Nanobody design against Lachnospiraceae acyl-ACP--UDP-N-acetylglucosamine O-acyltransferase

Target sequence: MKEYEVIQEITNACGGSNVPQTTITEMELEDIEAYVKSKHPKDFDRAVREEMEDGGVKYTLALGAVTYKYVFNEI

Starting nanobody, numbered sequentially along the chain: QVQLQESGGGLVQPGGSLRLSCAASGRISSRARMSWFRQAPGKEREFVAVARKGNKHTFYADSVQGRFTVSRDDAKNTVYLQMNSLKPEDTAVYYCAILLGNRNVLDADYWGQGTQVTVSS

Co-folded model of the target and the binder:
């Protein structure tokens, strides 16, 4: 169990606004991959995982017009 | 009560650089995030960049990634935005903001008054 800062960014290319919806949440997680899968159980196999130079982990799901990004920073 | 004061805006040619500053008055939580937003004429305010204390966990909008750098001087309660390779599309009023706790970033706890950046030849 570790504490994370979780940044979620949702971009909808077909929406009336082109501004991404971004939230920042602090939460305790044992498994960040399981967290992303719980949010996208049908599409998780399409997620792209990247390790960032500062130690963060990024997941990107491009699902048609909507892109989800999750950045996990251990705090 | 926290007050934010931006400075450093101006007119610059495409490809140029500017550095924005934002000083916070009063004491802010060590967990507060200092952030930058911008709003172009006729458009919604959009997130640009955010940093925590010690310049940790920086995050950038895709449109500015690799060109802009956010940094903090925690001793002065000041956040900076170094803007390089500026494009006409970067023309906007830039706002400093403080984010406390869990939230949608557009629902910031404190906002500055804004500083105008104009990129034009």
């Amino acid at each position: 169990m570790k504490e994370y800062e979780v940044i979620q960014e949702i971009t909808n290319a077909c929406g009336g606004s082109n501004v991404p919806q971004t939230t920042i949440t602090e939460m305790e997680l044992e498994d960040i991959e399981a967290y992303v899968k719980s949010k996208h159980p049908k599409d998780f196999d399409r997620a792209v995982r990247e390790e960032m130079e500062d130690g963060g982990v990024k997941y990107t799901l491009a699902l048609g017009a909507v892109t989800y990004k999750y950045v996990f920073n251990e705090i | 009560q926290v007050q934010l004061q931006e400075s450093g805006g101006g007119l610059v040619q495409p490809g140029g650089s500017l550095r924005l500053s934002c000083a916070a008055s009063g004491r802010i939580s060590s967990r507060a995030r200092m952030s930058w937003f911008r709003q172009a004429p006729g458009k919604e305010r959009e997130f640009v960049a955010v940093a925590r204390k010690g310049n940790k966990h920086t995050f950038y909008a895709d449109s500015v990634q690799g060109r802009f750098t956010v940094s903090r001087d925690d001793a002065k309660n000041t956040v900076y935005l170094q803007m390089n390779s500026l494009k006409p599309e970067d023309t906007a009023v830039y706002y400093c903001a403080i984010l406390l706790g869990n939230r949608n970033v557009l629902d910031a706890d404190y906002w500055g008054q804004g500083t105008q950046v104009t990129v034009s030849s």

All structures and binding changes here were predicted by computation, and none was confirmed by measurement.

Round 1. For this binder, N102D was predicted to be binding-neutral. In CDR3, Asn102 rested against target Thr25 and hydrogen-bonded to the backbone of target Glu26. The similarly shaped aspartate did both despite its charge, and the starting design remained the current lead.

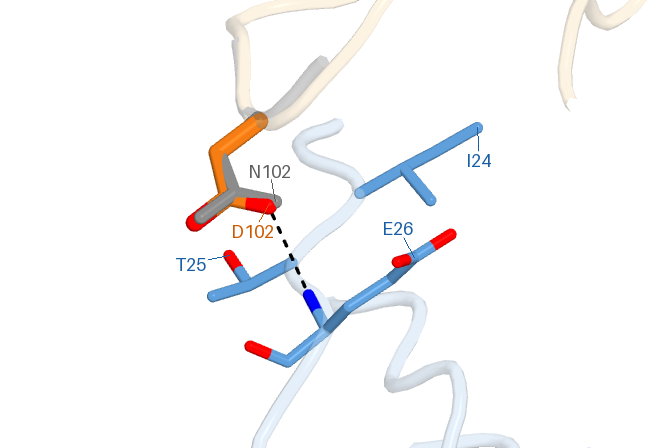
N102D beside target Ile24, Thr25 and Glu26, with the old side chain gray, the new one orange and target residues blue. Here and below, any dashes link polar atoms that lie close in one sampled model; the text goes by what most predictions agree on, which may be fewer bonds.

Round 2. L99W likely made the nanobody a looser binder than the current lead, according to the prediction. Leu99 in CDR3 only grazed target Ile24, and tryptophan found no steady contact. Some packing appeared elsewhere, but the losses included binder Arg52's salt bridge to target Glu26 and binder Val105's backbone hydrogen bond to target Thr22. The bulky ring may have displaced its neighbours.

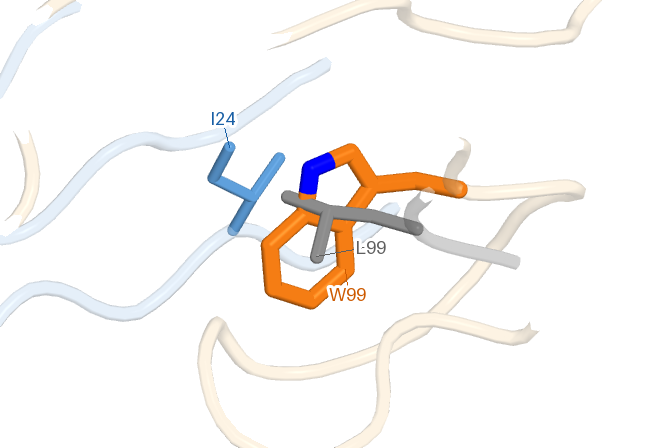
L99W near target Ile24.

Round 3. The takeaway for F59V was that predicted binding deteriorated. Phe59 in CDR2 lay against Ile7 and Val71 on the target's strands, and with valine the complex could not be modelled confidently. Valine was probably too short to cover this hydrophobic patch.

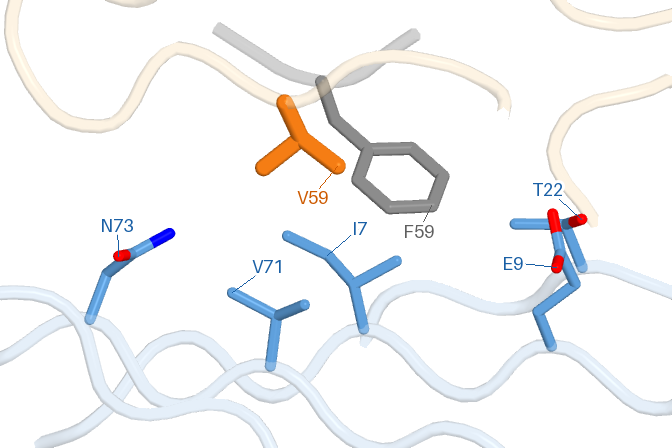
F59V among target residues including Ile7 and Val71.

Round 4. For R33Y/R103L/V105N, computed binding deteriorated sharply relative to the current lead. Arg33 in CDR1 had formed salt bridges with target Glu5 and Glu26, while Arg103 and Val105 in CDR3 paired backbone to backbone with target Ile24 and Thr22. The variant had no reliable placement. Lost charge pairing was a plausible cause, but the three swaps could not be separated.

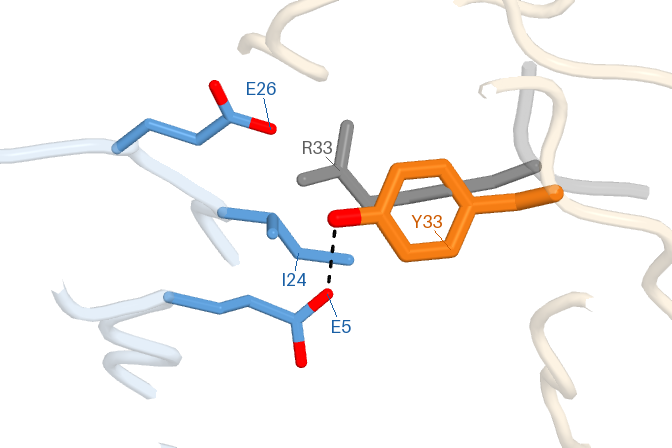
R33Y with target Glu5, Ile24 and Glu26.

Round 5. L99F, within the binder's CDR3, was predicted to disfavor binding. Phenylalanine packed against target Ile24, which leucine had only brushed, and binder Arg33 and Val50 gained packing too. However, binder Asn102 lost its contact with target Thr25, as it had with tryptophan at 99. A ring here may have disturbed the loop more than the added contacts could repay.

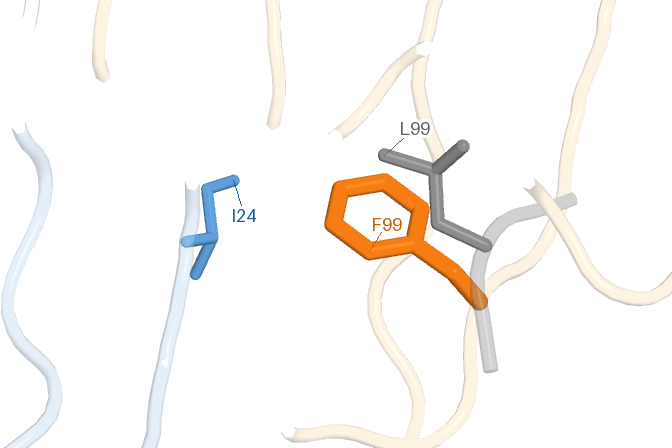
L99F next to target Ile24.

Round 6. R33W/H57R/N104Y greatly hindered modelled binding. The swaps removed binder Arg33's salt bridges and replaced both His57 in CDR2, which touched target Asn73 and Ile75, and Asn104 in CDR3, which touched target Thr23. No dependable complex emerged, and the damage could not be assigned to any one swap.

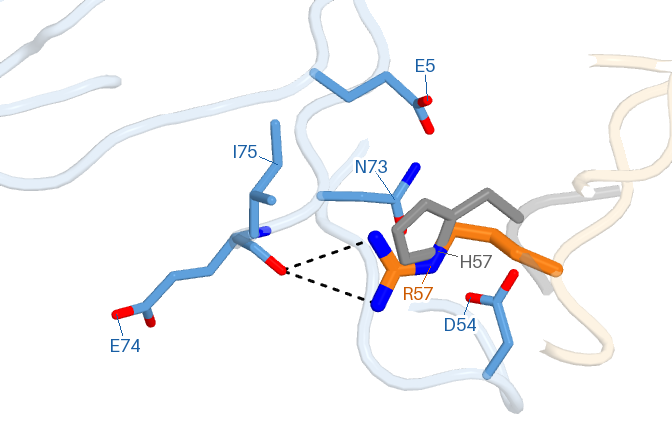
H57R with target residues including Asp54, Asn73 and Ile75.

Round 7. L99Y was expected to give a looser binder than the current lead. Tyrosine reached target Glu26, and binder Arg33 and Arg52 gained packing. Yet binder Asn102 lost its hold on target Thr25 and Glu26, and binder Arg103 lost its backbone bond to target Ile24. All three aromatics at 99 had thus cost CDR3 contacts, suggesting that leucine better supported the loop's shape.

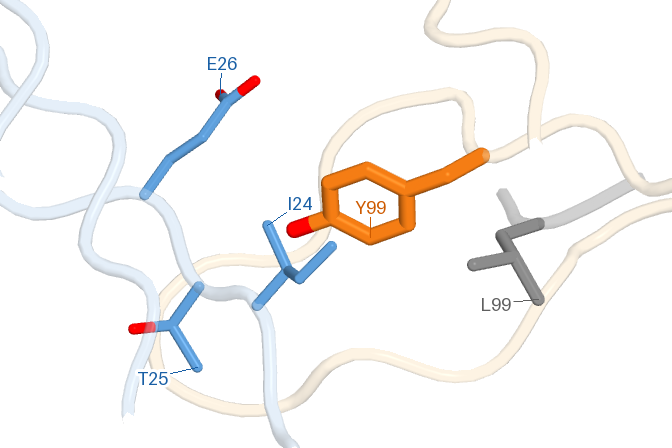
L99Y alongside target Ile24, Thr25 and Glu26.

Round 8. With R33A, the takeaway was a decline in predicted binding. Alanine could offer neither arginine's charge to target Glu5 and Glu26 nor its long stem to target Ile24, and the binder's placement became uncertain. This single swap showed that Arg33 mattered in its own right.

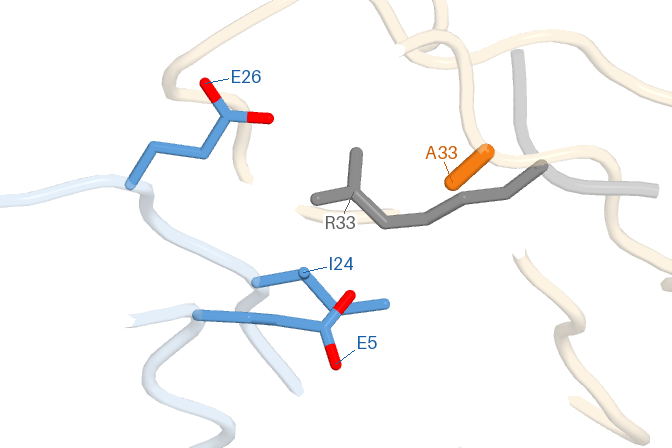
R33A facing target Glu5, Ile24 and Glu26.

Round 9. For T58R, predicted binding improved relative to the current lead. Thr58 in CDR2 had no steady target contact, whereas arginine lightly touched target Met52 and Asp54. A positive charge near the aspartate may have helped, although such faint contacts explained little. The T58R design became the current lead.

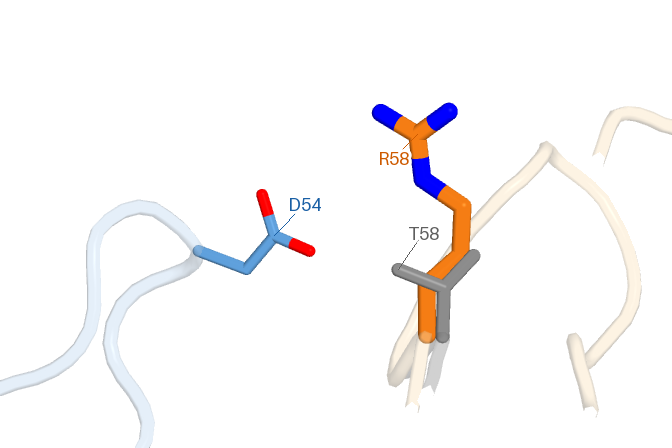
T58R near target Asp54.

Round 10. R33A/G101D/R103F strongly disfavored binding in the prediction. Beyond removing binder Arg33's salt bridges, it altered Gly101 and Arg103, both beside target Ile24 in the binder's CDR3. No trustworthy structure resulted. R33A had already been harmful alone, but the shares of the other two swaps remained unknown.

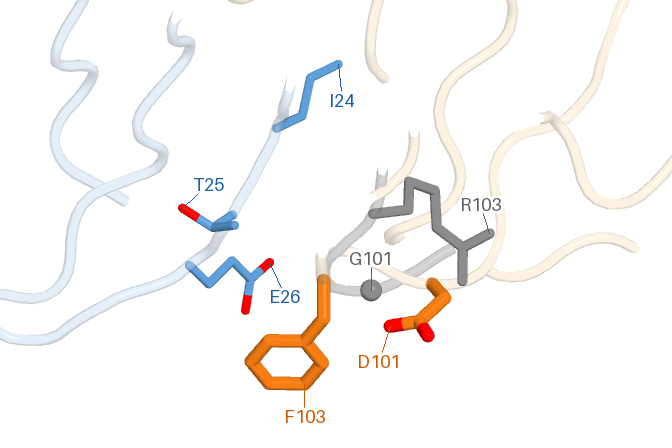
R103F and G101D with target Ile24, Thr25 and Glu26.

Round 11. For this binder, R31Y hindered predicted binding. In the current lead, Arg31 in CDR1 formed salt bridges with target Glu3 and Glu26. Tyrosine made no lasting contact, and new packing between binder His57 and target Glu5 apparently did not compensate. This acidic patch seemed to favor a positive side chain.

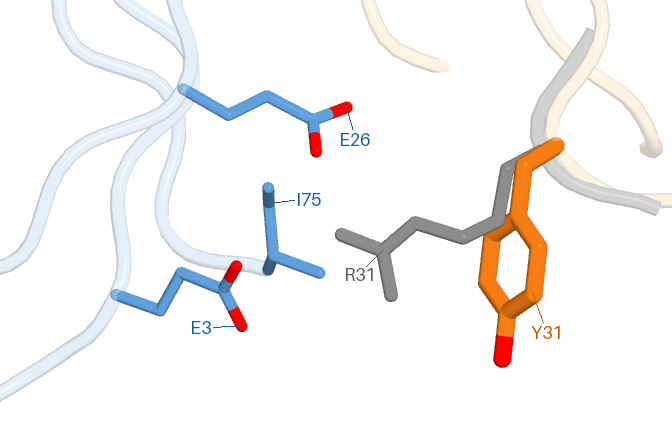
R31Y with target Glu3, Glu26 and Ile75.

Round 12. N102D, now on the design carrying T58R, was predicted to make the binder neither tighter nor looser. Aspartate again kept the packing on target Thr25 and the hydrogen bond to the backbone of target Glu26. The swap was not carried forward from this round.

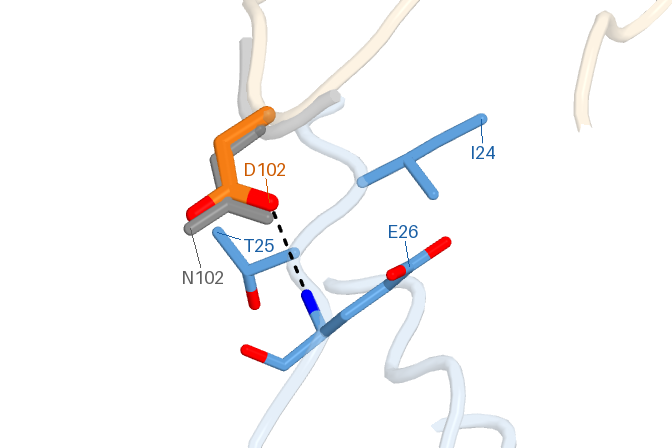
N102D against target Ile24, Thr25 and Glu26.

Round 13. The takeaway for R103Q was a large improvement in predicted binding. Glutamine kept the backbone hydrogen bond to target Ile24, while binder Asn104 gained a hydrogen bond to target Gln21 and binder His57 packed against target Glu5. The shorter, neutral side chain may have let CDR3 settle better along the target strand. The current lead now carried T58R/R103Q.

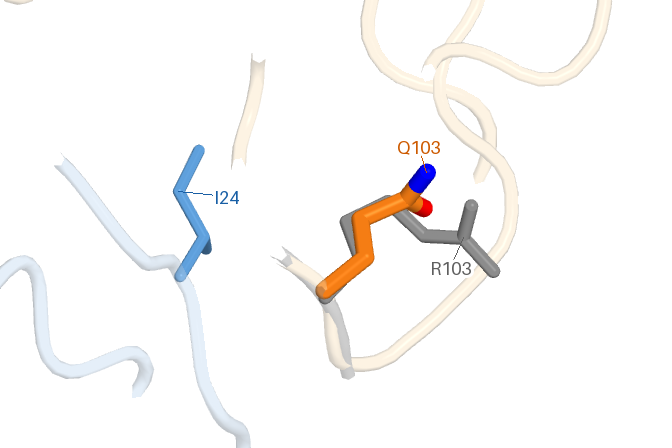
R103Q beside target Ile24.

Round 14. With G54N, computed binding persisted essentially unchanged from the current lead. Neither glycine nor asparagine at this CDR2 position made steady contact with the target, so the added amide presumably had nothing to engage. The swap was left out.

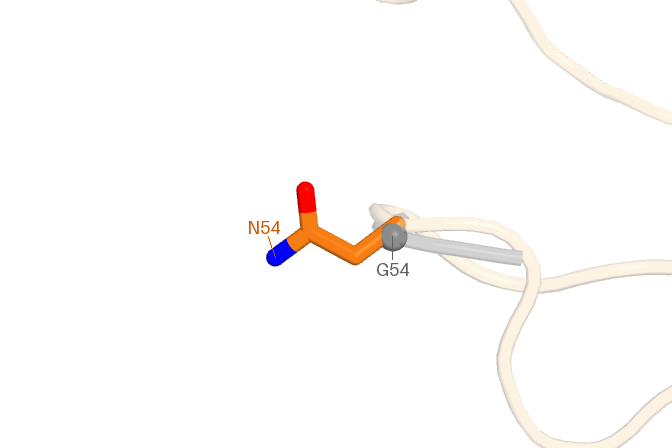
G54N, with no target residue close enough to be drawn.

Round 15. R31Y/R33K/V105G, in the binder's CDR1 and CDR3, was predicted to disfavor binding heavily. Both arginines had paired with target glutamates, and Val105 had packed against target Thr22 and Ile24. The variant could not be placed with confidence. Since R31Y had hurt alone and glycine removed a packing side chain, the round did not establish whether lysine could replace Arg33.

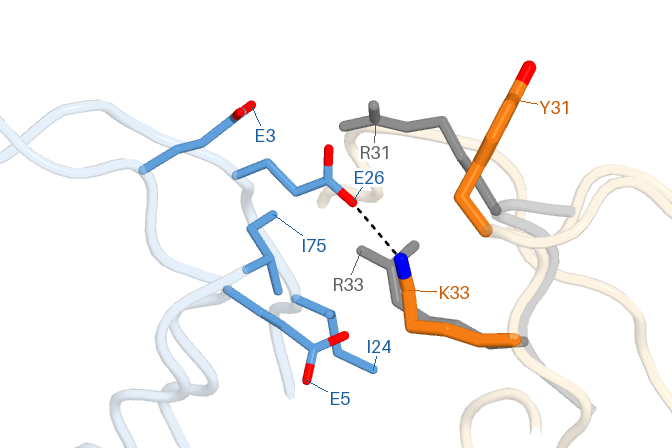
R33K and R31Y with target residues including Glu3, Glu5 and Glu26.

Round 16. N55S/N102D/L106M helped predicted binding. Binder positions 55 in CDR2 and 106 in CDR3 had no steady target contact before or after, and Asp102 kept asparagine's contacts. Elsewhere, binder Arg33, Glu44 and Val50 gained packing on target Glu5, Val19 and Ile24, respectively, while binder Arg52 and His57 let go of target Glu5. N102D alone had been neutral, so the gain perhaps arose indirectly from the other swaps or the combination. All three entered the current lead.

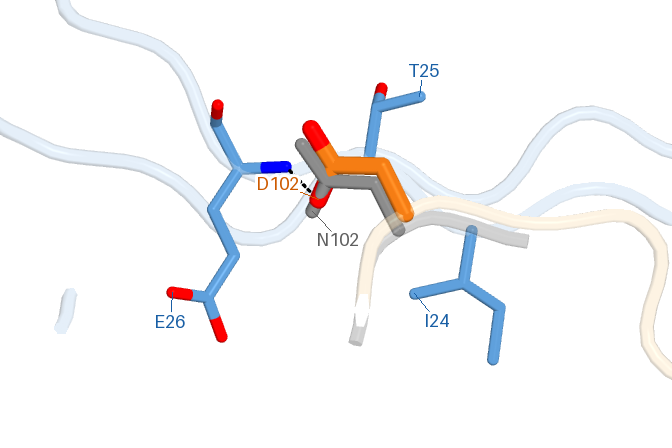
N102D near target Ile24, Thr25 and Glu26.

Round 17. R58V likely left the binder neither tighter nor looser, as modelled. Binder Arg58 by now made a backbone hydrogen bond to target Asp54, which valine only grazed. The tie suggested that a positive charge at 58 was not essential in this setting. The current lead kept arginine.

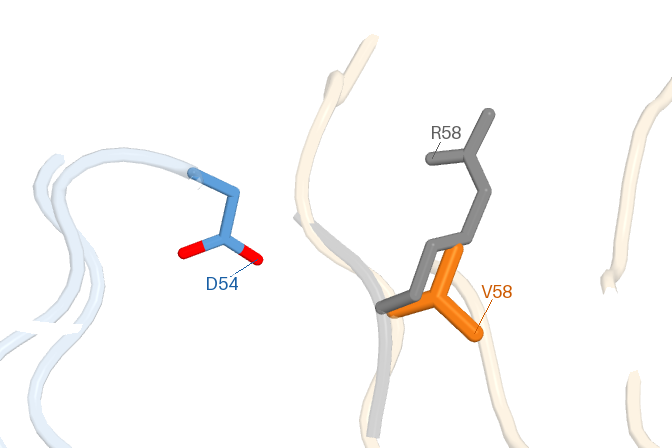
R58V next to target Asp54.

Round 18. For V105L, the takeaway was weaker predicted binding. Leucine preserved the backbone bond to target Thr22 and the packing on target Thr22 and Ile24. However, binder Val50 lost contact with target Ile24, and binder Asn104 with target Thr23. The compact, beta-branched valine probably fitted this strand pairing better, and it was retained.

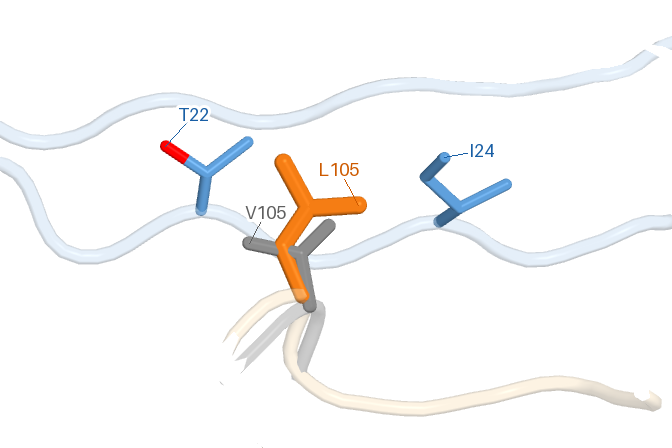
V105L against target Thr22 and Ile24.

Round 19. For F59Y, expected binding held steady relative to the current lead. Tyrosine still covered target Ile7 and Val71, and it exchanged packing on target Glu9 for a hydrogen bond. Together with F59V, this suggested that the aromatic ring mattered and the hydroxyl added little. Phe59 stayed.

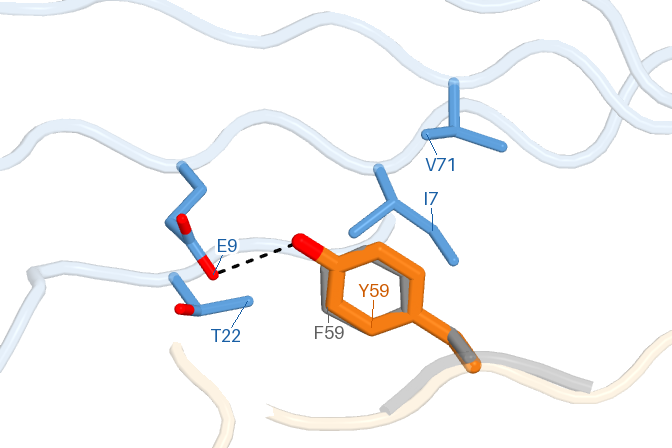
F59Y with target Ile7, Glu9, Thr22 and Val71.

The best design overall came from round 16 and carried N55S/T58R/N102D/R103Q/L106M. It was predicted to bind far better than the start, with a confidently modelled interface.

Final sequence: QVQLQESGGGLVQPGGSLRLSCAASGRISSRARMSWFRQAPGKEREFVAVARKGSKHRFYADSVQGRFTVSRDDAKNTVYLQMNSLKPEDTAVYYCAILLGDQNVMDADYWGQGTQVTVSS

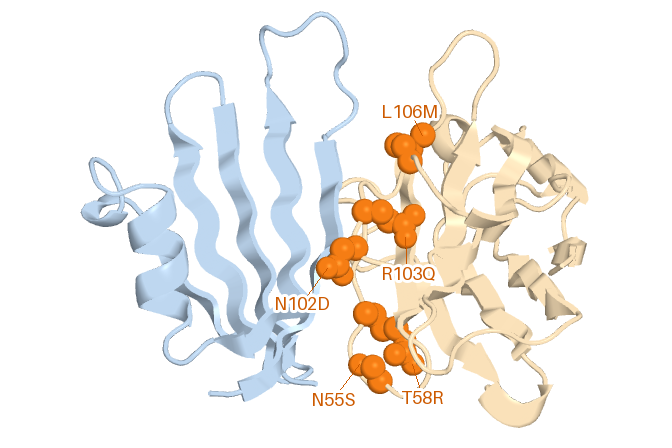
The whole final complex, with the target pale blue, the binder pale orange and side chains that differ from the start as orange spheres.

The predictions favored a binder that met the target's acidic patch with long, positive side chains: Arg33 against target Glu5 and Glu26, with Arg31 and Arg52 also reaching target Glu26. They favored phenylalanine or tyrosine at binder position 59, over target Ile7 and Val71. Nearby, binder residues 56 to 58 hydrogen-bonded to target Asp54, with either arginine or valine acceptable at 58. Framework Glu44, Glu46 and Asp62 also touched the target but were never varied.

In CDR3, the favored arrangement was backbone pairing with target Thr22 and Ile24, using glutamine rather than arginine at 103 and a compact valine at 105. Binder Asn104 added a hydrogen bond to target Gln21, and position 102 accepted asparagine or aspartate. The changes to avoid, by these predictions, were removing the charge at 31 or 33, shrinking the ring at 59 to valine, and adding bulk at 99 or 105, where larger side chains cost contacts elsewhere in the interface.